Q: What is the target?

A: It is an archaeal DUF2249 domain-containing protein, possibly just one domain of it. The binder is an antibody Fv, made of VH and VL.

Q: Here is the target sequence: MEILDVRGIQHSERPQIILEKLKELGKLEILVEVKPIPVIVMLESKGYICKATQDQGLWKVKITEK

And here is the starting design: VH: QVQLVQSGAEVKKPGSSVKVSCKASGGSIELLNVSWVRQAPGQGLEWMGWISPLFGETNYAQKFQGRVIITADESSNTAYMELNSLKSEDTAVYYCAKLNFGTKKTPPFQPTPSSFIWGQGTMVTVSS VL: DIVLTQTPLSLPVSLGDQASISCRSSQSLLNSNGNTQLHWYLQKPGQSPKLLIYKVSNRASGVPDRFSGSGSGTDFTLKISRVEAEDLGVYFCSQRLDGPRLTFGAGTKLELK

This is the structural model for those sequences.
């Protein structure tokens, strides 16, 4: 599963970058500093499955197609 | 690569409205945050507003709040900017633009500005 | 709104000169993610603006190394080490601190003496 690290990207730009890459790859793991609830809600509304975990202040969200 | 192609020049009377189209190709309008920027003859660039079709969100510059309506139509892959109650000082070239970073095609997927894309511009002339 | 003030507004040069353009922001452009989204564009007559420098100092693809950007906080500079004829036009700085809003400087016209 490919990893997209969005830490350091401005928050307003993250959703389009994540969705663009997810549509290209079909599955994706993202790294983020805060649980990205609005992005998770948007992705789930589009039929993706999101699994968020936290390790030592780093959030990882694994995103797959249904 | 995404391209943005705008509708043709328009001549309008004061008090009327104009609606400029911006058709995307090579990518889906849903994934584009589209800004509208105008430039009066011999003058600088002025940001008017922005749409995020993904969230159905708009943001307008205070100067244009109440006069500008920015929309997107995913079925035609086209964004629109409508400016109402036109005045002679609205005479300008109007640009649509994608001014958000994308990602590189190969890992690591780092942000890249290669997706900064401008339309060709649409001249709107407001005269009696 | 964040105001960007460019100086000079007109910069007459001879080809081969060094040119320096200033952009000053009404507030710090360092955002909460540690980014400074201060960009430079060149607009040639009859064309749409083209990105030259992004995030203060990074050259866009295909931009010659005679262009350089520097600065931090509120004060930013674009330098051209040896002006060529293709460099003539109007230079704009732009900012996006947080969120979708953009503002532009008024522009600096680089023109022959």
């Amino acid at each position: 599963m490919e990893i997209l690290d969005v830490r350091g990207i401005q928050h307003s730009e993250r959703p389009q970058i994540i969705l663009e890459k997810l549509k290209e790859l079909g599955k994706l793991e993202i790294l983020v500093e805060v649980k990205p609830i609005p992005v998770i809600v948007m992705l789930e509304s589009k039929g993706y499955i999101c699994k968020a975990t936290q390790d030592q202040g780093l959030w990882k969200v694994k995103i797959t197609e249904k | 690569q995404v391209q943005l192609v705008q509708s043709g020049a328009e001549v309008k009377k004061p008090g009327s409205s104009v609606k400029v189209s911006c058709k995307a190709s090579g990518g889906s309008i849903e994934l584009l945050n589209v800004s509208w920027v105008r430039q009066a003859p011999g003058q600088g660039l002025e940001w008017m507003g922005w749409i995020s079709p993904l969230f159905g969100e708009t943001n307008y510059a205070q100067k244009f709040q109440g006069r500008v309506i920015i929309t997107a139509d995913e079925s035609s892959n086209t964004a629109y900017m409508e400016l109402n109650s036109l005045k002679s000082e609205d005479t300008a070239v109007y640009y649509c633009a994608k001014l958000n970073f994308g990602t590189k095609k190969t890992p690591p997927f780092q942000p890249t500005p290669s997706s900064f894309i401008w339309g060709q511009g649409t001249m709107v002339t407001v005269s009696s | 709104d964040i105001v960007l003030t460019q100086t000079p507004l007109s910069l007459p040069v001879s080809l081969g000169d060094q040119a320096s353009i200033s952009c000053r922001s009404s507030q710090s452009l360092l955002n909460s993610n540690g980014n400074t989204q201060l960009h430079w564009y060149l607009q040639k007559p009859g064309q749409s603006p083209k990105l030259l420098i992004y995030k203060v100092s990074n050259r866009a693809s295909g931009v010659p190394d005679r262009f350089s950007g520097s600065g931090s906080g509120t004060d930013f500079t674009l330098k051209i080490s040896r002006v060529e004829a293709e460099d003539l036009g109007v230079y704009f700085c732009s900012q996006r601190l947080d969120g979708p809003r953009l503002t532009f400087g008024a522009g600096t016209k680089l023109e022959l003496k």

Where is the site?

A: With each chain numbered sequentially, it centers on the target's helical stretch from Ser12 to Leu25. Pro38, Met42 and Lys46 adjoin it, as do the strand and loop residues from Glu2 to Gln10. VH covers the helical surface and strand, while VL meets the loop. All structures and binding effects here are computed, not measured.

Q: What does VH Phe109Trp do, in CDR-H3?

A: It is predicted to be severely damaging. Phe109 rests against target Glu2, Leu4, Lys21 and Leu25, whereas tryptophan cannot be placed reliably. The larger ring may not fit between strand and helix, though that is uncertain without a dependable structure.

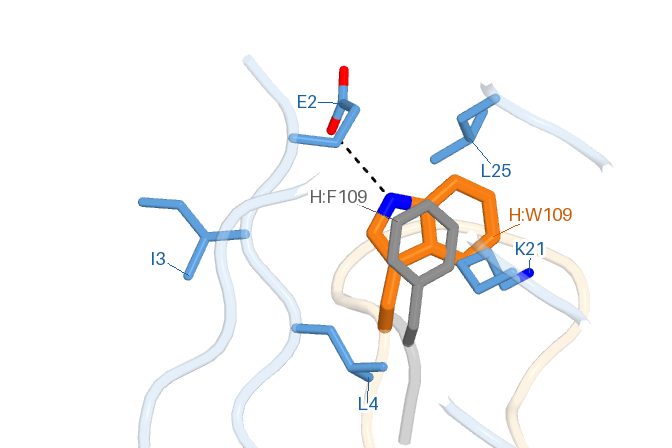
VH Phe109Trp is shown near target Glu2, Ile3, Leu4, Lys21 and Leu25, with the old side chain gray, the new one orange and target residues blue. These views use one predicted model apiece and draw its polar contacts as dashes; only those that persist from model to model count as bonds in the text.

Q: And VH Thr103His, in the same loop?

A: This variant underperforms the starting design in silico. Threonine touches target Ile17 and hydrogen-bonds to Lys21. Histidine's position is unresolved, so it is only an inference that its ring suits this spot less than a compact side chain.

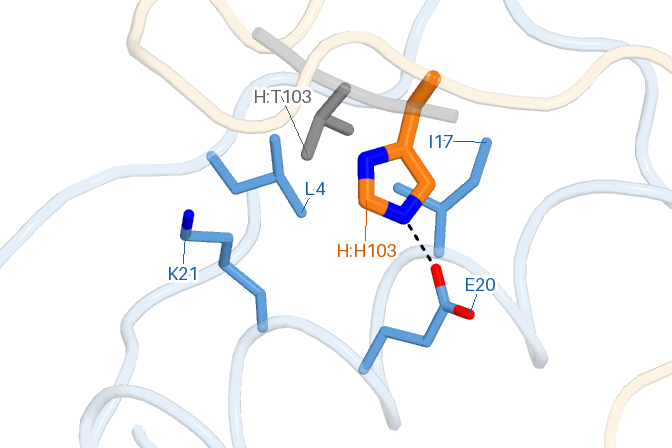
VH Thr103His is shown with target Leu4, Ile17, Glu20 and Lys21.

Q: How does VH Phe55Met fare, in CDR-H2?

A: Computed binding goes up sharply, making this the running best. Methionine keeps phenylalanine's contacts with target Pro15 and Met42 and also reaches Pro38. A flexible nonpolar chain probably follows this hydrophobic patch better than a rigid ring. Elsewhere, VH Phe109 gains target Ile3, and VL Asp98 forms a backbone hydrogen bond with target Gln10.

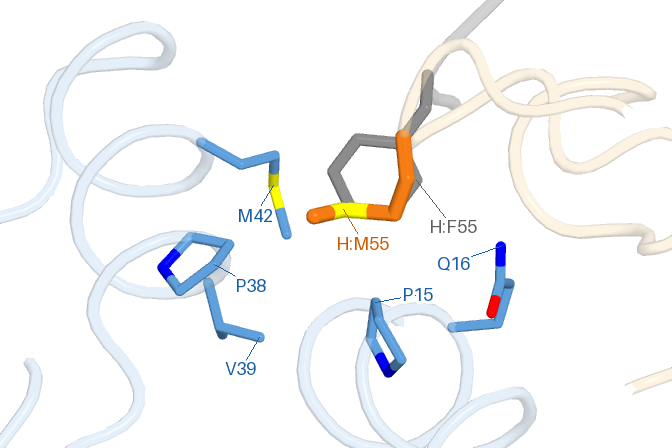
VH Phe55Met is shown with target Pro15, Gln16, Pro38, Val39 and Met42.

Q: With Met55 carried forward, what about VH Leu31Phe, in CDR-H1?

A: Computed binding goes down. Leucine contacts target Leu19, and phenylalanine extends to Glu20 and Lys23 as well. However, hydrogen bonds disappear between VH Asn100 and target Glu13, and between VL Asn33 and the target's Arg7 backbone. The ring may nudge the Fv out of position despite covering more surface.

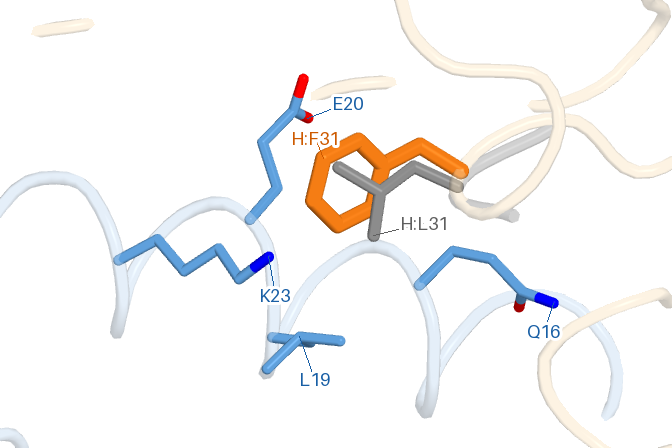
VH Leu31Phe is shown with target Gln16, Leu19, Glu20 and Lys23.

Q: What happens with VH Leu54Pro, in CDR-H2?

A: It is predicted to be tolerated, without displacing the running best. Proline retains leucine's contacts with target Gln16, Leu19 and Met42 but loses Pro15. VH Glu30 and Leu31 gain packing against target Lys23, while CDR-H3 loses hydrogen bonds to target Glu13. These shifts may roughly cancel.

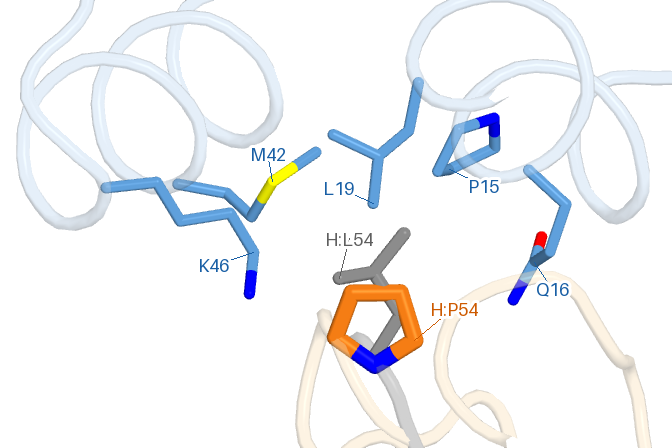
VH Leu54Pro is shown with target Pro15, Gln16, Leu19, Met42 and Lys46.

Q: What about VL Gln37Tyr, in CDR-L1?

A: The substitution is predicted to be advantageous and becomes the running best. Glutamine hydrogen-bonds to target Gln10, whereas tyrosine packs against it. VL Arg96 gains a backbone hydrogen bond with Gln10 but loses its salt bridge to target Glu13, and the hydrogen bonds from VH Asn100 and VL Asn33 also go. A broad ring against Gln10 may be worth more than these polar links, which compete with water.

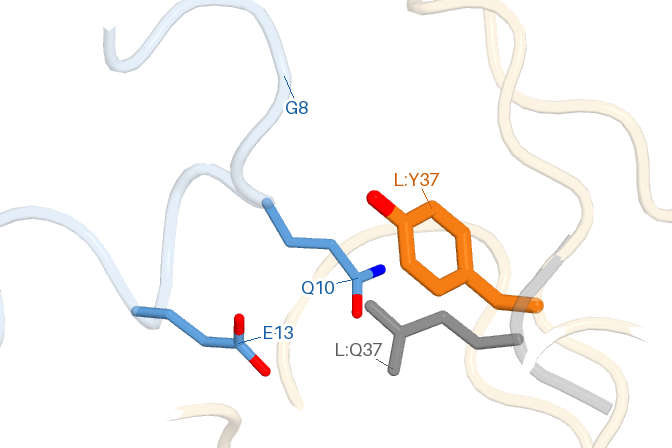
VL Gln37Tyr is shown with target Gly8, Gln10 and Glu13.

Q: On the design with Met55 and Tyr37, what does VL Arg96Lys do?

A: Computed binding stays about level, so arginine remains. Lysine at this CDR-L3 position keeps the backbone hydrogen bond with target Gln10 and restores a salt bridge to Glu13. That charge pair apparently adds little, perhaps because forming it costs both partners some hydration.

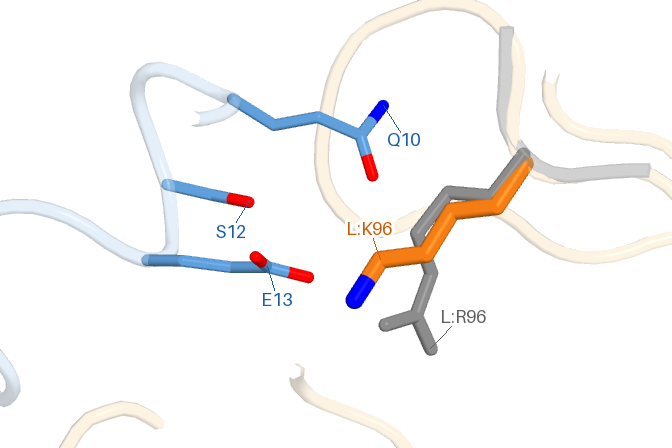
VL Arg96Lys is shown with target Gln10, Ser12 and Glu13.

Q: And VH Gln110Arg, in CDR-H3?

A: It performs much like the running best in silico and is not kept. Neither side chain makes lasting contact with the target, so the added charge presumably has no partner there.

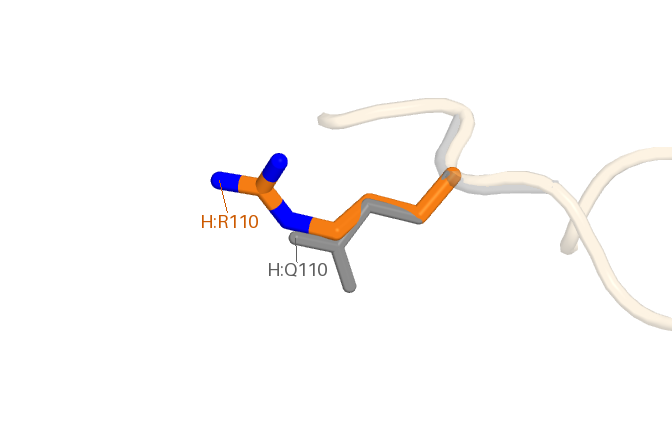
VH Gln110Arg is shown, with no target residue near enough to draw.

Q: How does VL Leu97Tyr compare, in CDR-L3?

A: Tyrosine is predicted to be tolerated, but leucine stays. The backbone hydrogen bond with target Gln10 gives way to a glancing contact. Leucine's link runs through the main chain, which may explain why the side chain matters little.

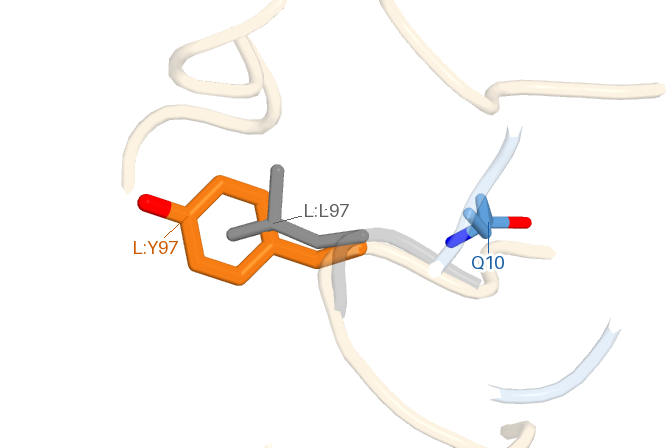
VL Leu97Tyr is shown with target Gln10.

Q: What comes of VH Leu99Pro, at the base of CDR-H3?

A: Computed binding hardly moves, and the running best stands. Leucine only grazes target Glu13, while proline sits against it and VH Asn33 gains a hydrogen bond to it. Meanwhile, VH Asn100 loses its packing there, and VH Phe101 its backbone hydrogen bond. Contacts seem to be redistributed without net benefit.

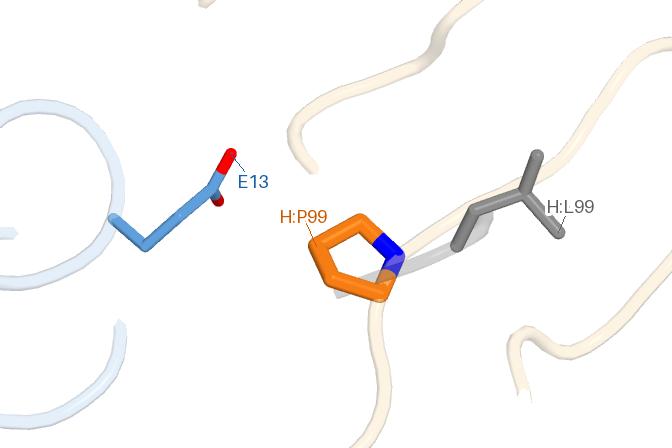
VH Leu99Pro is shown with target Glu13.

Q: What about VH Leu32Ser, in CDR-H1?

A: The predicted effect is neutral, so it is not adopted. Neither residue steadily touches the target. Nearby, VH Leu31 gains target Gln16 and Glu20, while VH Asn33 loses its packing against Gln16 and VH Ser52 its hydrogen bond to it. The loop appears able to resettle at little cost.

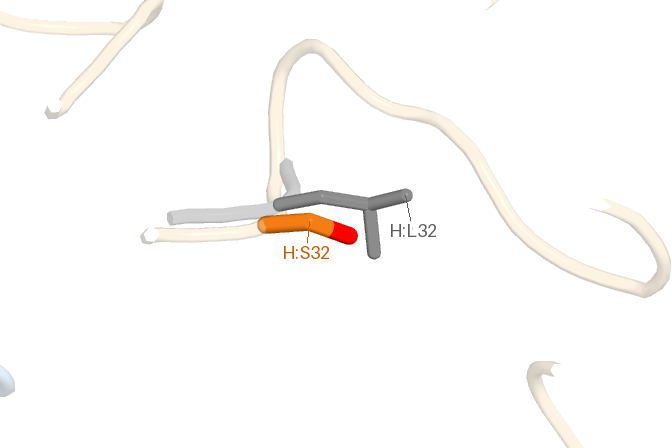
VH Leu32Ser is shown, with no target residue within drawing range.

Q: And VH Leu31Ile?

A: In silico it roughly matches the running best, which stays unchanged. The contact moves from target Leu19 to Glu20. Taken with the phenylalanine variant, this suggests that a modest aliphatic side chain matters more than the exact residue it touches.

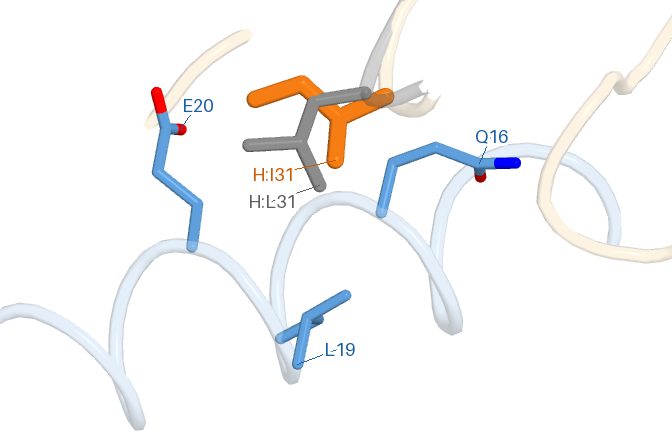
VH Leu31Ile is shown with target Gln16, Leu19 and Glu20.

Q: What does VH Leu54Gln do?

A: It is predicted to be tolerated and is not carried forward. Glutamine keeps target Pro15, Gln16 and Leu19 but loses Met42. VH Asn33 and Ser52 lose their hydrogen bonds to target Gln16, while VH Glu30 gains a salt bridge to target Lys23. As with proline, partial coverage of this patch seems sufficient.

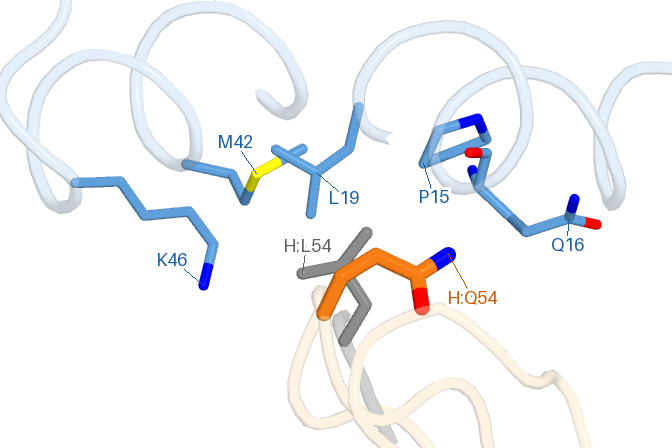
VH Leu54Gln is shown with target Pro15, Gln16, Leu19, Met42 and Lys46.

Q: How does VH Asn33Arg fare, in CDR-H1?

A: It underperforms the running best in silico by a wide margin. Asparagine hydrogen-bonds to the target's Ser12 backbone and to Gln16, against which it also packs. Arginine instead touches Ser12 and forms a salt bridge with Glu13, as does VL Arg96. VH Trp50 loses target Ser12, VH Thr103 its hydrogen bond to target Lys21, and VH Phe109 target Ile3. Such scattered losses suggest that the long side chain disturbs the overall fit.

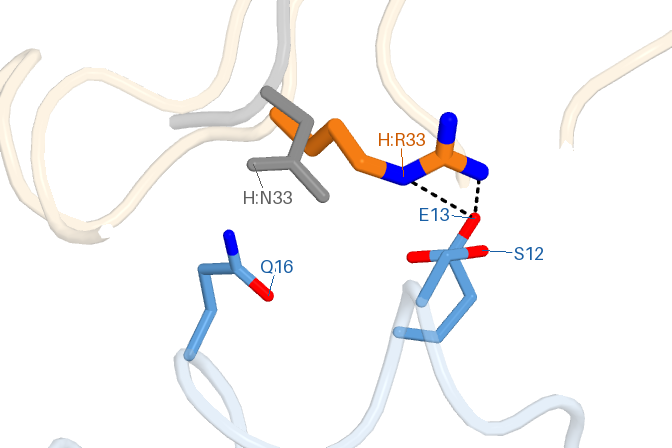
VH Asn33Arg is shown with target Ser12, Glu13 and Gln16.

Q: And VH Thr103Ile?

A: Computed binding is essentially unchanged, so threonine stays. Isoleucine keeps target Ile17 and adds Leu4 but cannot make threonine's hydrogen bond to Lys21, which gains a backbone hydrogen bond with VH Lys105. Unlike histidine, both threonine and isoleucine branch close to the backbone, so shape may matter more here than polarity.

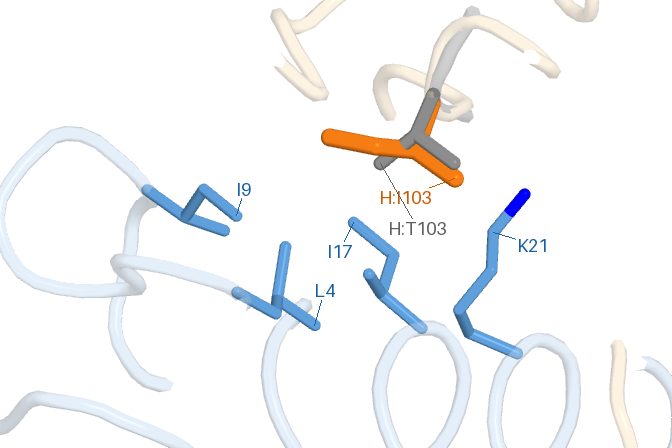
VH Thr103Ile is shown with target Leu4, Ile9, Ile17 and Lys21.

Q: Which design is best overall?

A: The one carrying VH Phe55Met and VL Gln37Tyr. It far outperforms the starting design in silico, and its interface is modelled with confidence.

Its sequence is: VH: QVQLVQSGAEVKKPGSSVKVSCKASGGSIELLNVSWVRQAPGQGLEWMGWISPLMGETNYAQKFQGRVIITADESSNTAYMELNSLKSEDTAVYYCAKLNFGTKKTPPFQPTPSSFIWGQGTMVTVSS VL: DIVLTQTPLSLPVSLGDQASISCRSSQSLLNSNGNTYLHWYLQKPGQSPKLLIYKVSNRASGVPDRFSGSGSGTDFTLKISRVEAEDLGVYFCSQRLDGPRLTFGAGTKLELK

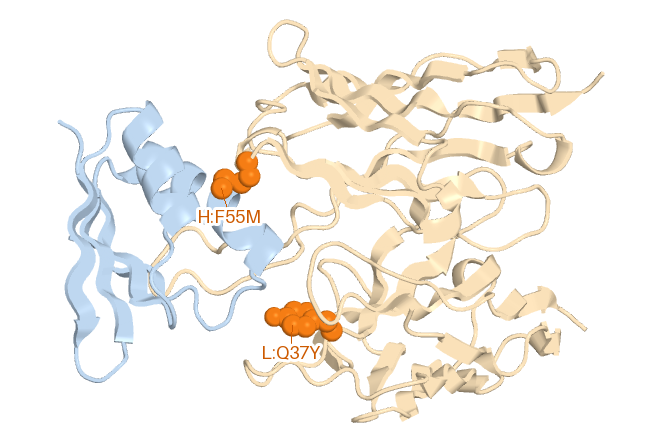
The whole final complex is shown with the target pale blue, the binder pale orange and the side chains that differ from the start as orange spheres.

Q: What does this target want from a binder?

A: The predictions favor flexible, nonpolar methionine at VH 55, against target Pro15, Pro38 and Met42, and tyrosine at VL 37, against target Gln10. They favor keeping phenylalanine at VH 109, between the target's strand and helix, and small, polar asparagine at VH 33, beside target Ser12 and Gln16. VH 103 suits a compact branched side chain near target Ile17, and VH 31 suits leucine or isoleucine. VH 54 lies in the interface but accepts proline or glutamine as well as leucine.

The substitutions to avoid on these predictions add bulk at existing contacts in VH: tryptophan at 109, arginine at 33, histidine at 103 and phenylalanine at 31. Adding a salt bridge to target Glu13 brings no computed gain in the variants that do so, and neither do the substitutions at VH 32 and 110, away from the target.